# A nanobody against a Sulfolobales DNA-binding protein

The starting design was a nanobody that sat against its target, a DNA-binding protein from Sulfolobales, mainly through its CDR3 loop. All structures and effects on binding described here were computed, not measured. Residues are numbered sequentially along each chain, rather than by an antibody scheme.

Target sequence: MSKDEKEEEKKVDVKSLVNIIPPASSLKKSKAPPKEKRVKMKKRPDVDQGIILISSKLATELGISDEAEVSVKGKRAKFKVIIQDGLPDTEIYGNDADMIKLGLEDNSTVSVRASK

Starting nanobody: EVQLVESGGGVVQPGGSLRLSCAASGFTFSSYTMYWYRQAAGIERELIASISSRGSTKYVDSVKGRFTISRDNSENTMYLQMNSLRAEDTGLYYCAKLGIKDQDWPLPRPNYLYWGQGTLVTVSS

Backbone model:
Amino acid sequence: MSKDEKEEEKKVDVKSLVNIIPPASSLKKSKAPPKEKRVKMKKRPDVDQGIILISSKLATELGISDEAEVSVKGKRAKFKVIIQDGLPDTEIYGNDADMIKLGLEDNSTVSVRASK
Amino acid sequence: EVQLVESGGGVVQPGGSLRLSCAASGFTFSSYTMYWYRQAAGIERELIASISSRGSTKYVDSVKGRFTISRDNSENTMYLQMNSLRAEDTGLYYCAKLGIKDQDWPLPRPNYLYWGQGTLVTVSS
């Protein structure tokens, strides 16, 4: 069958007075905020800029698939995510240059959450 | 800045051959697994071959025995020799690099990759 299968639900502001049809804002997905977790961020020179490396366990826990947001001291940055088995679920790994931009030393505590 | 520039695409008859090149810059080419993907019209990109930093190669079944991936680390260039081309090989061919060094991931998720712009191969009778 196939079907089917399914695939990803997976998209004016003007003239609303003339026809009261809900505007595009009614298509906004209403969803609880992503879970956050405080983890240690460690330097990994083998990870390219713009990427963080996280465990599959941490990714599942936080609902992360493609992109995550890292925040510390009012700074935030979005990263592509590479997921690997066998990493601790209390740590994430990033490039030195990205950590410098966030004002971080090795093994600093950060908050991580799914971007979407 | 990372750049991947594919070349060597063109129009060829069935049974013919082409050699594609991917010129890389902005990173330590010799440290990364590199990939060839292709995309036919209306279809998602599909992985066709990989070559690790140490030269280990893997191919999908549809190209085994016909295509050969190789790399020249002194020229920062990866190649795809395509022989015995078929109409179903028509598509846009992309070079891609993994976003982490010294790892051999024969089936990476596409979002782990940095992509070139592609070179068009047309196999027409």

The early part of CDR3 ran alongside an acidic target loop, with Gly99 and Lys101 making backbone-to-backbone hydrogen bonds to target Asp48 and Asp46, respectively. Asp48 also formed a salt bridge with binder Lys97 and a hydrogen bond with Tyr32 of CDR1. Binder Ile100 nestled among target Asp46, Val47, Leu53 and Ile82. Further along CDR3, Gln103, Trp105 and residues 111 to 113 met the target strand spanning Lys80 to Gln84, while binder Arg109 paired with Asp66 in another target loop.

Each mutant was made from, and compared with, the best design so far, called the reference.

## The target loop around Asp46 and Asp48

The first mutant, L98I with K101N, was predicted to destabilize the complex severely. Binder Leu98 had only grazed target Asp48, while Lys101 had rested against target Asp46 as well as bonding to its backbone. The mutant could not be placed reliably on the target, so there were no new contacts to explain the loss.

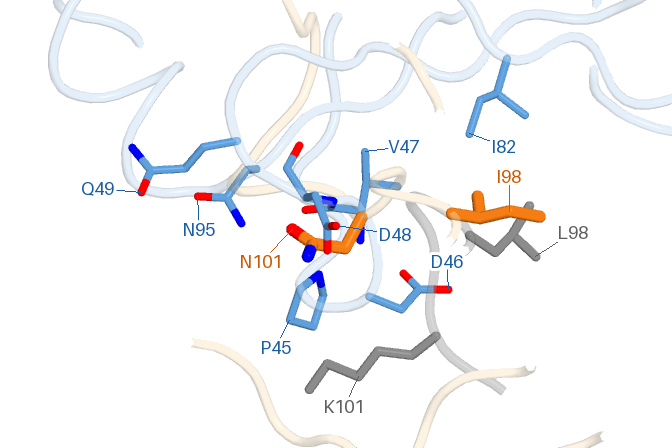
L98I and K101N overlaid on the reference pose near target Asp46, Val47 and Asp48, with old side chains gray, new ones orange and target residues blue. Here and below, any dashes link polar atoms that lie close in one sampled model; the text goes by what most predictions agree on, which may be fewer bonds.

Together, K101R and D102N were predicted to stabilize the complex. Binder Arg101 kept lysine's contacts with target Asp46 and added a hydrogen bond to the backbone of target Pro45, plausibly through its longer reach and extra donor groups. Binder position 102 made no lasting contact either way, though shedding a negative charge near an acidic surface may have helped. Either replacement could have contributed, and both entered the reference.

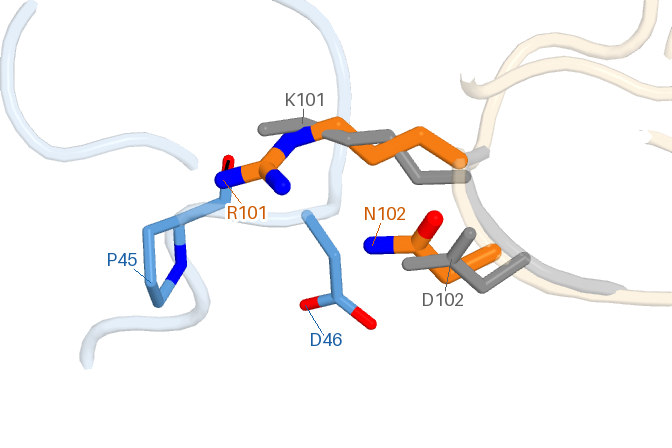
K101R and D102N beside target Pro45 and Asp46.

A large predicted destabilization followed from Y32K alone. Binder Tyr32 had both leaned on target Asp48 and hydrogen-bonded to it, whereas the lysine mutant had no dependable pose. A positive charge might seem a natural partner for aspartate, but it apparently could not stand in for a rigid ring holding a hydroxyl in place.

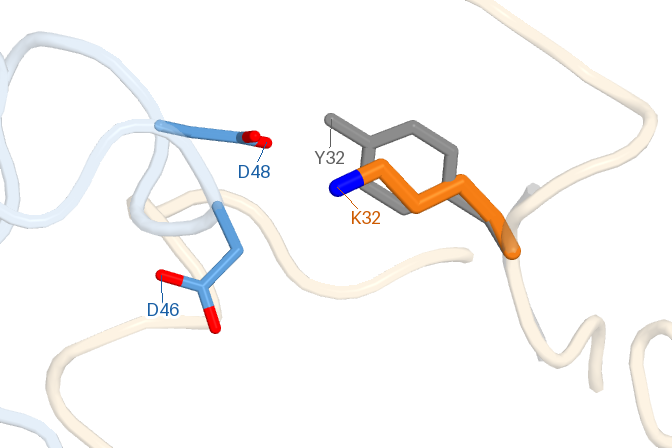
Y32K overlaid on the reference pose, with target Asp46 and Asp48.

## The surface around target Ile82

Combining I100L with Y112I was predicted to destabilize the complex greatly. Both original binder residues had packed against target Ile82, and Tyr112 had also hydrogen-bonded to the backbone of target Ile83, which an isoleucine side chain cannot do. No trustworthy pose emerged. Hydrophobic character alone therefore seemed insufficient, although the two effects could not be separated.

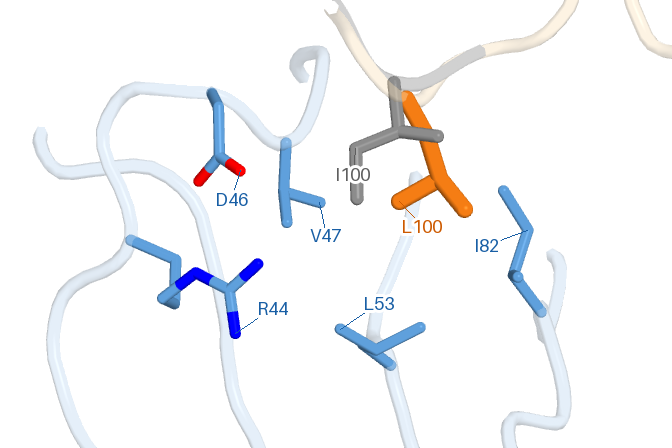
I100L overlaid on the reference pose among target Asp46, Val47, Leu53 and Ile82.

The mutant carrying Y112W and Y114H was predicted to destabilize the complex. Binder Trp112 still covered target Ile82, but its hydrogen bond moved from the backbone of target Ile83 to that of Val81. In the reference, binder Tyr114 had touched target Ile51 and bonded to the backbone of Gln49; histidine exchanged these contacts for a hydrogen bond to target Asp48. The new arrangement presumably fitted less well.

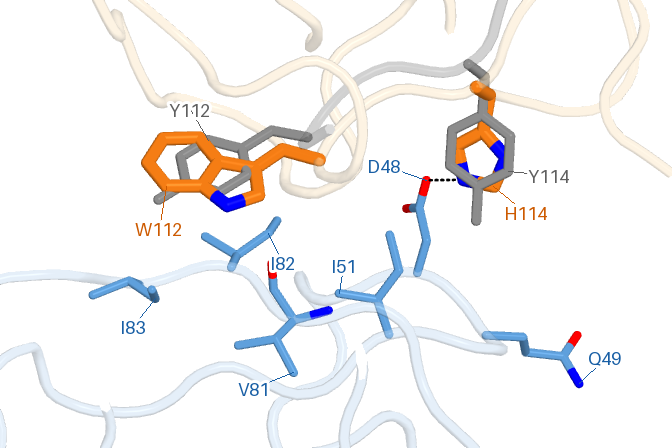
Y112W and Y114H with target Asp48, Gln49, Ile51 and Val81 to Ile83.

Destabilization was also predicted for R101K with Y112I. Binder Lys101 lacked the bond to target Pro45, and binder Ile112 made no persistent contact. The nanobody shifted, bringing its Asn111 from target Asp66 over to Ile82 and Ile83, and its Leu113 onto target Ile51, while its Trp105 left target Ile82. The neighbours seemed to fill in for the missing tyrosine without making up the loss.

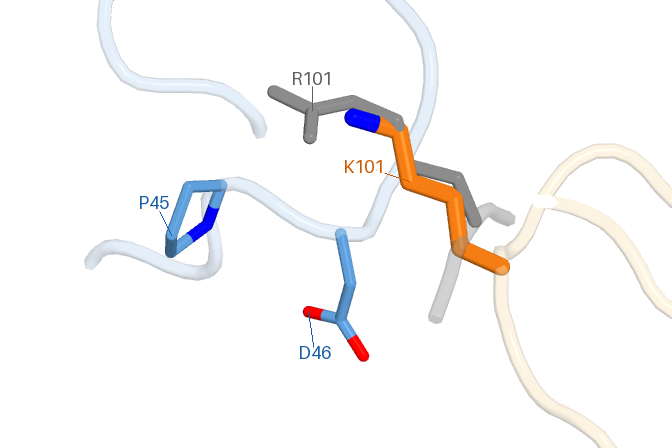
R101K near target Pro45 and Asp46, with the reference binder overlaid on the mutant's pose.

## Target Asp66, Asp48 and their surroundings

Introducing N111D and L113D was predicted to destabilize the complex sharply. Binder Asn111 had hydrogen-bonded to the backbones of target Asp66 and Val81, and the backbone of binder Leu113 to target Lys80. The mutant's placement was uncertain. Repulsion between the added carboxylates and target Asp66 was one possible cause, and loss of asparagine's hydrogen-bond donor was another.

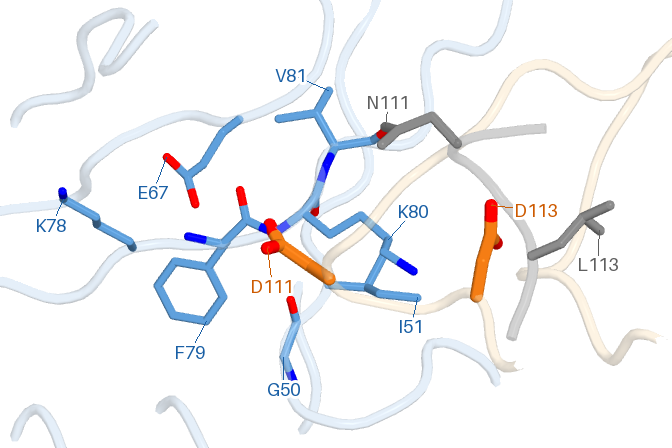
N111D and L113D overlaid on the reference pose near target Ile51, Glu67, Lys80 and Val81.

When Y32H was paired with N111S, the predicted effect was to destabilize the complex. Binder His32 retained a hydrogen bond to target Asp48 but lost the packing that tyrosine had supplied. Binder Ser111 traded asparagine's bonds to the target backbone for one to the Asp66 side chain, and its own backbone bonded to target Lys80. This mutant alone could not show which replacement was costly.

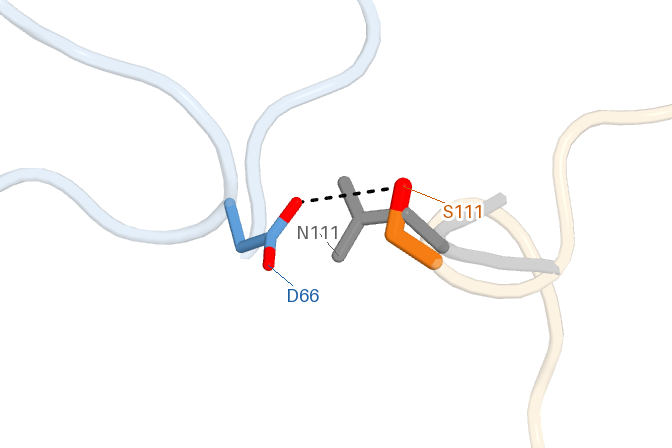
N111S beside target Asp66, with the reference binder overlaid on the mutant's pose.

## Near target Ile51 and Gln84

The replacements W105L and Y114K were predicted to stabilize the complex, and both were carried forward. Binder Trp105 had lain against target Ile82 and Gln84, and binder Tyr114 against target Ile51, yet neither new side chain held a steady contact. The bond from binder Leu113 to target Lys80 disappeared too, so the contacts did not explain the gain. An added positive charge may have suited the nearby acidic loop, but that remained conjecture.

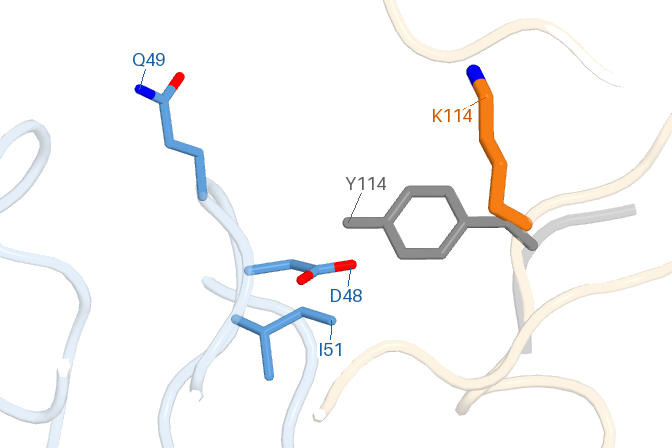
Y114K with target Asp48, Gln49 and Ile51.

On this new reference, G99R was predicted to be strongly destabilizing. Binder Arg99 preserved the backbone bond to target Asp48 and added packing against Asp48 and Ile51. Elsewhere, however, binder Ile100 lost touch with target Val47, and binder Arg109 and Asn111 lost their bonds to the target backbone at Ser65 and Asp66. Making room for a large side chain probably disturbed the rest of CDR3.

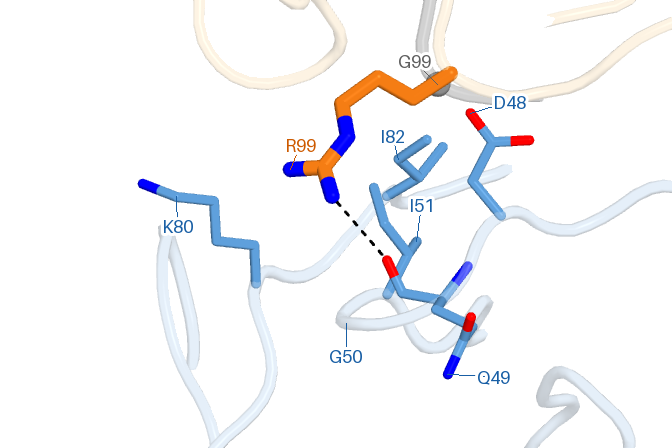
G99R among target Asp48, Ile51, Lys80 and Ile82.

## Along the binder's CDR3

Taken together, R101K and P108G were predicted to destabilize the complex markedly. Binder Lys101 met target Asp46 just as arginine had (the bond to target Pro45 was absent in this reference), and binder position 108 had no stable contact before or after. Nevertheless the pose shifted, separating binder Asn111 from target Asp66 and binder Tyr112 from target Ile82. Exchanging rigid proline for flexible glycine may have loosened the loop, though P108G was never tested alone.

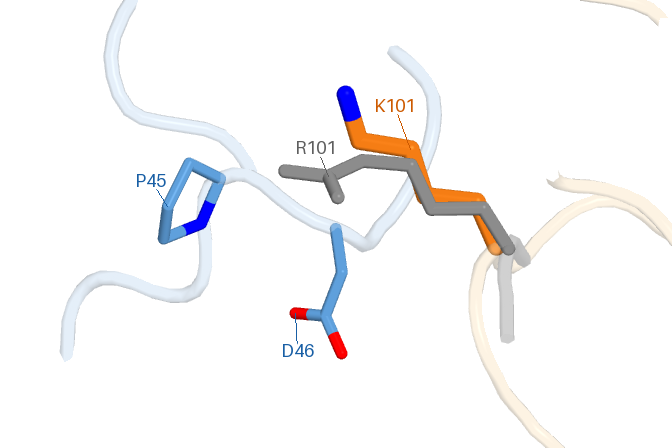
R101K beside target Pro45 and Asp46.

By itself, I100L was predicted to destabilize the complex. Binder Leu100 still reached target Val47 and Ile82, but no longer Asp46 or Leu53. Since the two side chains differ only in where they branch, this hydrophobic patch appeared to select for shape.

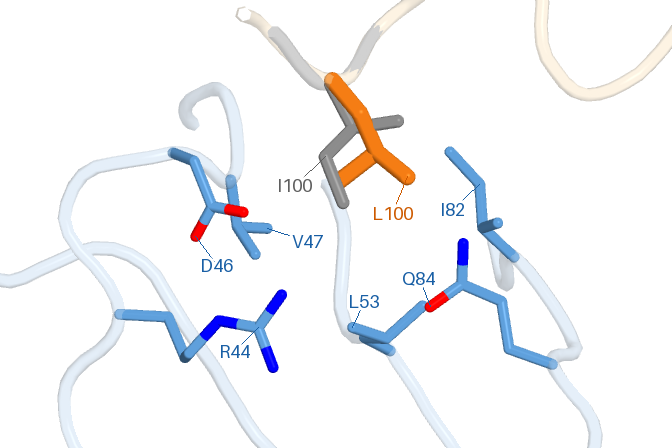
I100L among target Asp46, Val47, Leu53 and Ile82.

For R101Y with L113W, the prediction was a major destabilization. Binder Arg101 had lain along target Asp46, while binder Leu113 had scarcely reached target Lys80. Lost charge or added bulk might have been responsible, but without a reliable pose the cause stayed open.

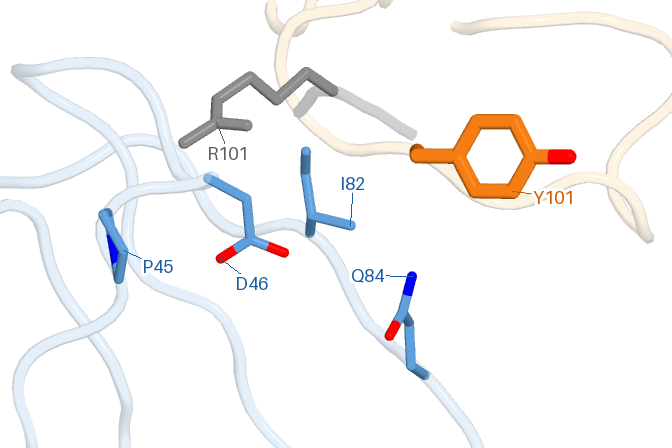
R101Y overlaid on the reference pose near target Pro45, Asp46, Ile82 and Gln84.

## Between target Asp66 and the Ile82 strand

Lengthening a side chain by one methylene, N111Q, was predicted to destabilize the complex heavily. Binder Asn111 had rested on target Asp66 and bonded to its backbone; glutamine bonded to its side chain instead and lost the packing. Binder Arg109 also lost its salt bridge to Asp66 and its bond to the backbone of target Ser65, suggesting that the longer amide had displaced a valuable neighbour.

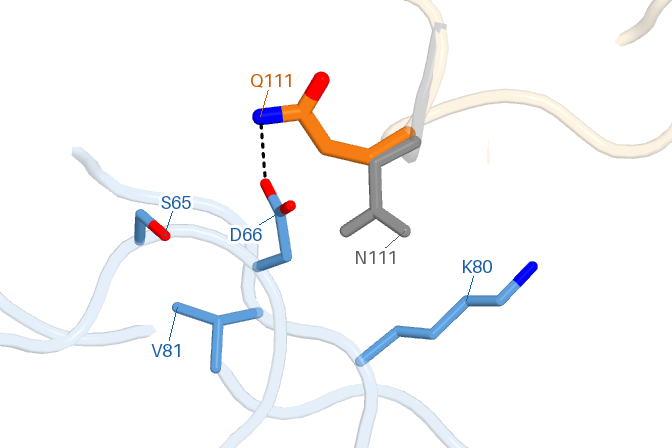
N111Q with target Ser65, Asp66, Lys80 and Val81.

The I100N mutant was predicted to destabilize the complex by a wide margin. The nanobody adopted a different pose, in which its Asn100 left target Asp46, Val47 and Leu53 and hydrogen-bonded to the target backbone at Ser65, Val81 and Ile83. A polar amide was probably ill suited to the nonpolar patch that isoleucine had occupied.

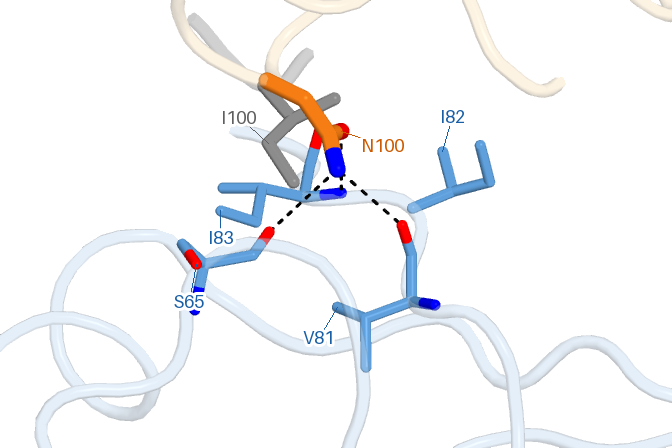
I100N near target Ser65 and Val81 to Ile83, with the reference binder overlaid on the mutant's pose.

Tested alone, N111S was predicted to stabilize the complex, and it joined the reference. Like glutamine, binder Ser111 bonded to the side chain of target Asp66, but it stayed packed against that residue and left the salt bridge from binder Arg109 intact. Its small size likely let both share the aspartate. This also pointed to Y32H as the liability in the earlier pairing, although the reference had changed since.

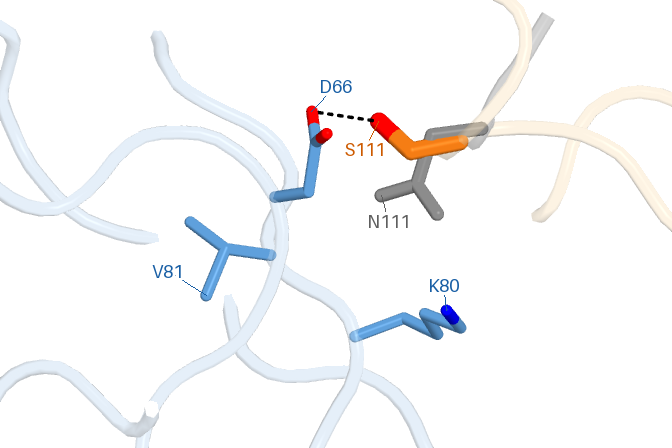
N111S with target Asp66, Lys80 and Val81.

## The whole interface

The best design carried K101R, D102N, W105L, N111S and Y114K, and was predicted to form a far more stable complex than the starting nanobody, with a confidently modelled interface.

Final nanobody: EVQLVESGGGVVQPGGSLRLSCAASGFTFSSYTMYWYRQAAGIERELIASISSRGSTKYVDSVKGRFTISRDNSENTMYLQMNSLRAEDTGLYYCAKLGIRNQDLPLPRPSYLKWGQGTLVTVSS

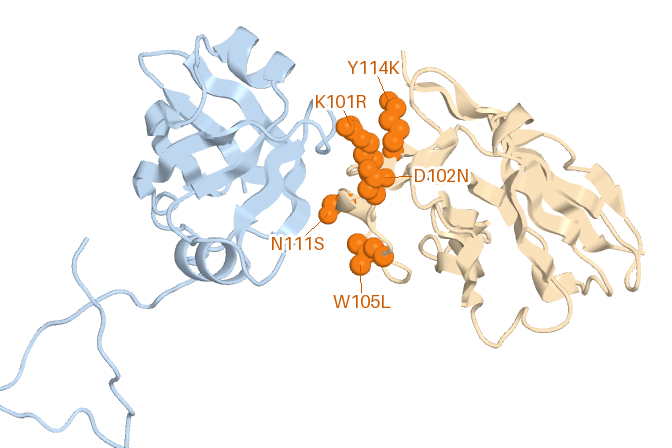
The final complex, with the target pale blue, the binder pale orange and side chains that differ from the start as orange spheres.

The predictions favored a binder that covered the hydrophobic surface around target Ile82 while giving the surrounding aspartates polar or positive partners. Binder Ile100 and Tyr112 supplied the central packing. Target Asp48 was served by the binder's Tyr32 ring, Lys97 charge and unencumbered Gly99 backbone, and target Asp46 by binder Arg101. Target Asp66 suited binder Arg109 alongside a small hydrogen-bond donor at 111, while binder Gln103 bonded to target Gln84. Aromatic rings at binder positions 105 and 114 were dispensable, at least when replaced together.

On the binder, the predictions disfavored arginine's bulk at 99, altered branching or polarity at 100, loss of tyrosine at 32 and a longer amide at 111. With less certainty, because these came only in pairs, they also argued against replacing Tyr112, Arg101 or Pro108, and against acidic side chains at 111 and 113.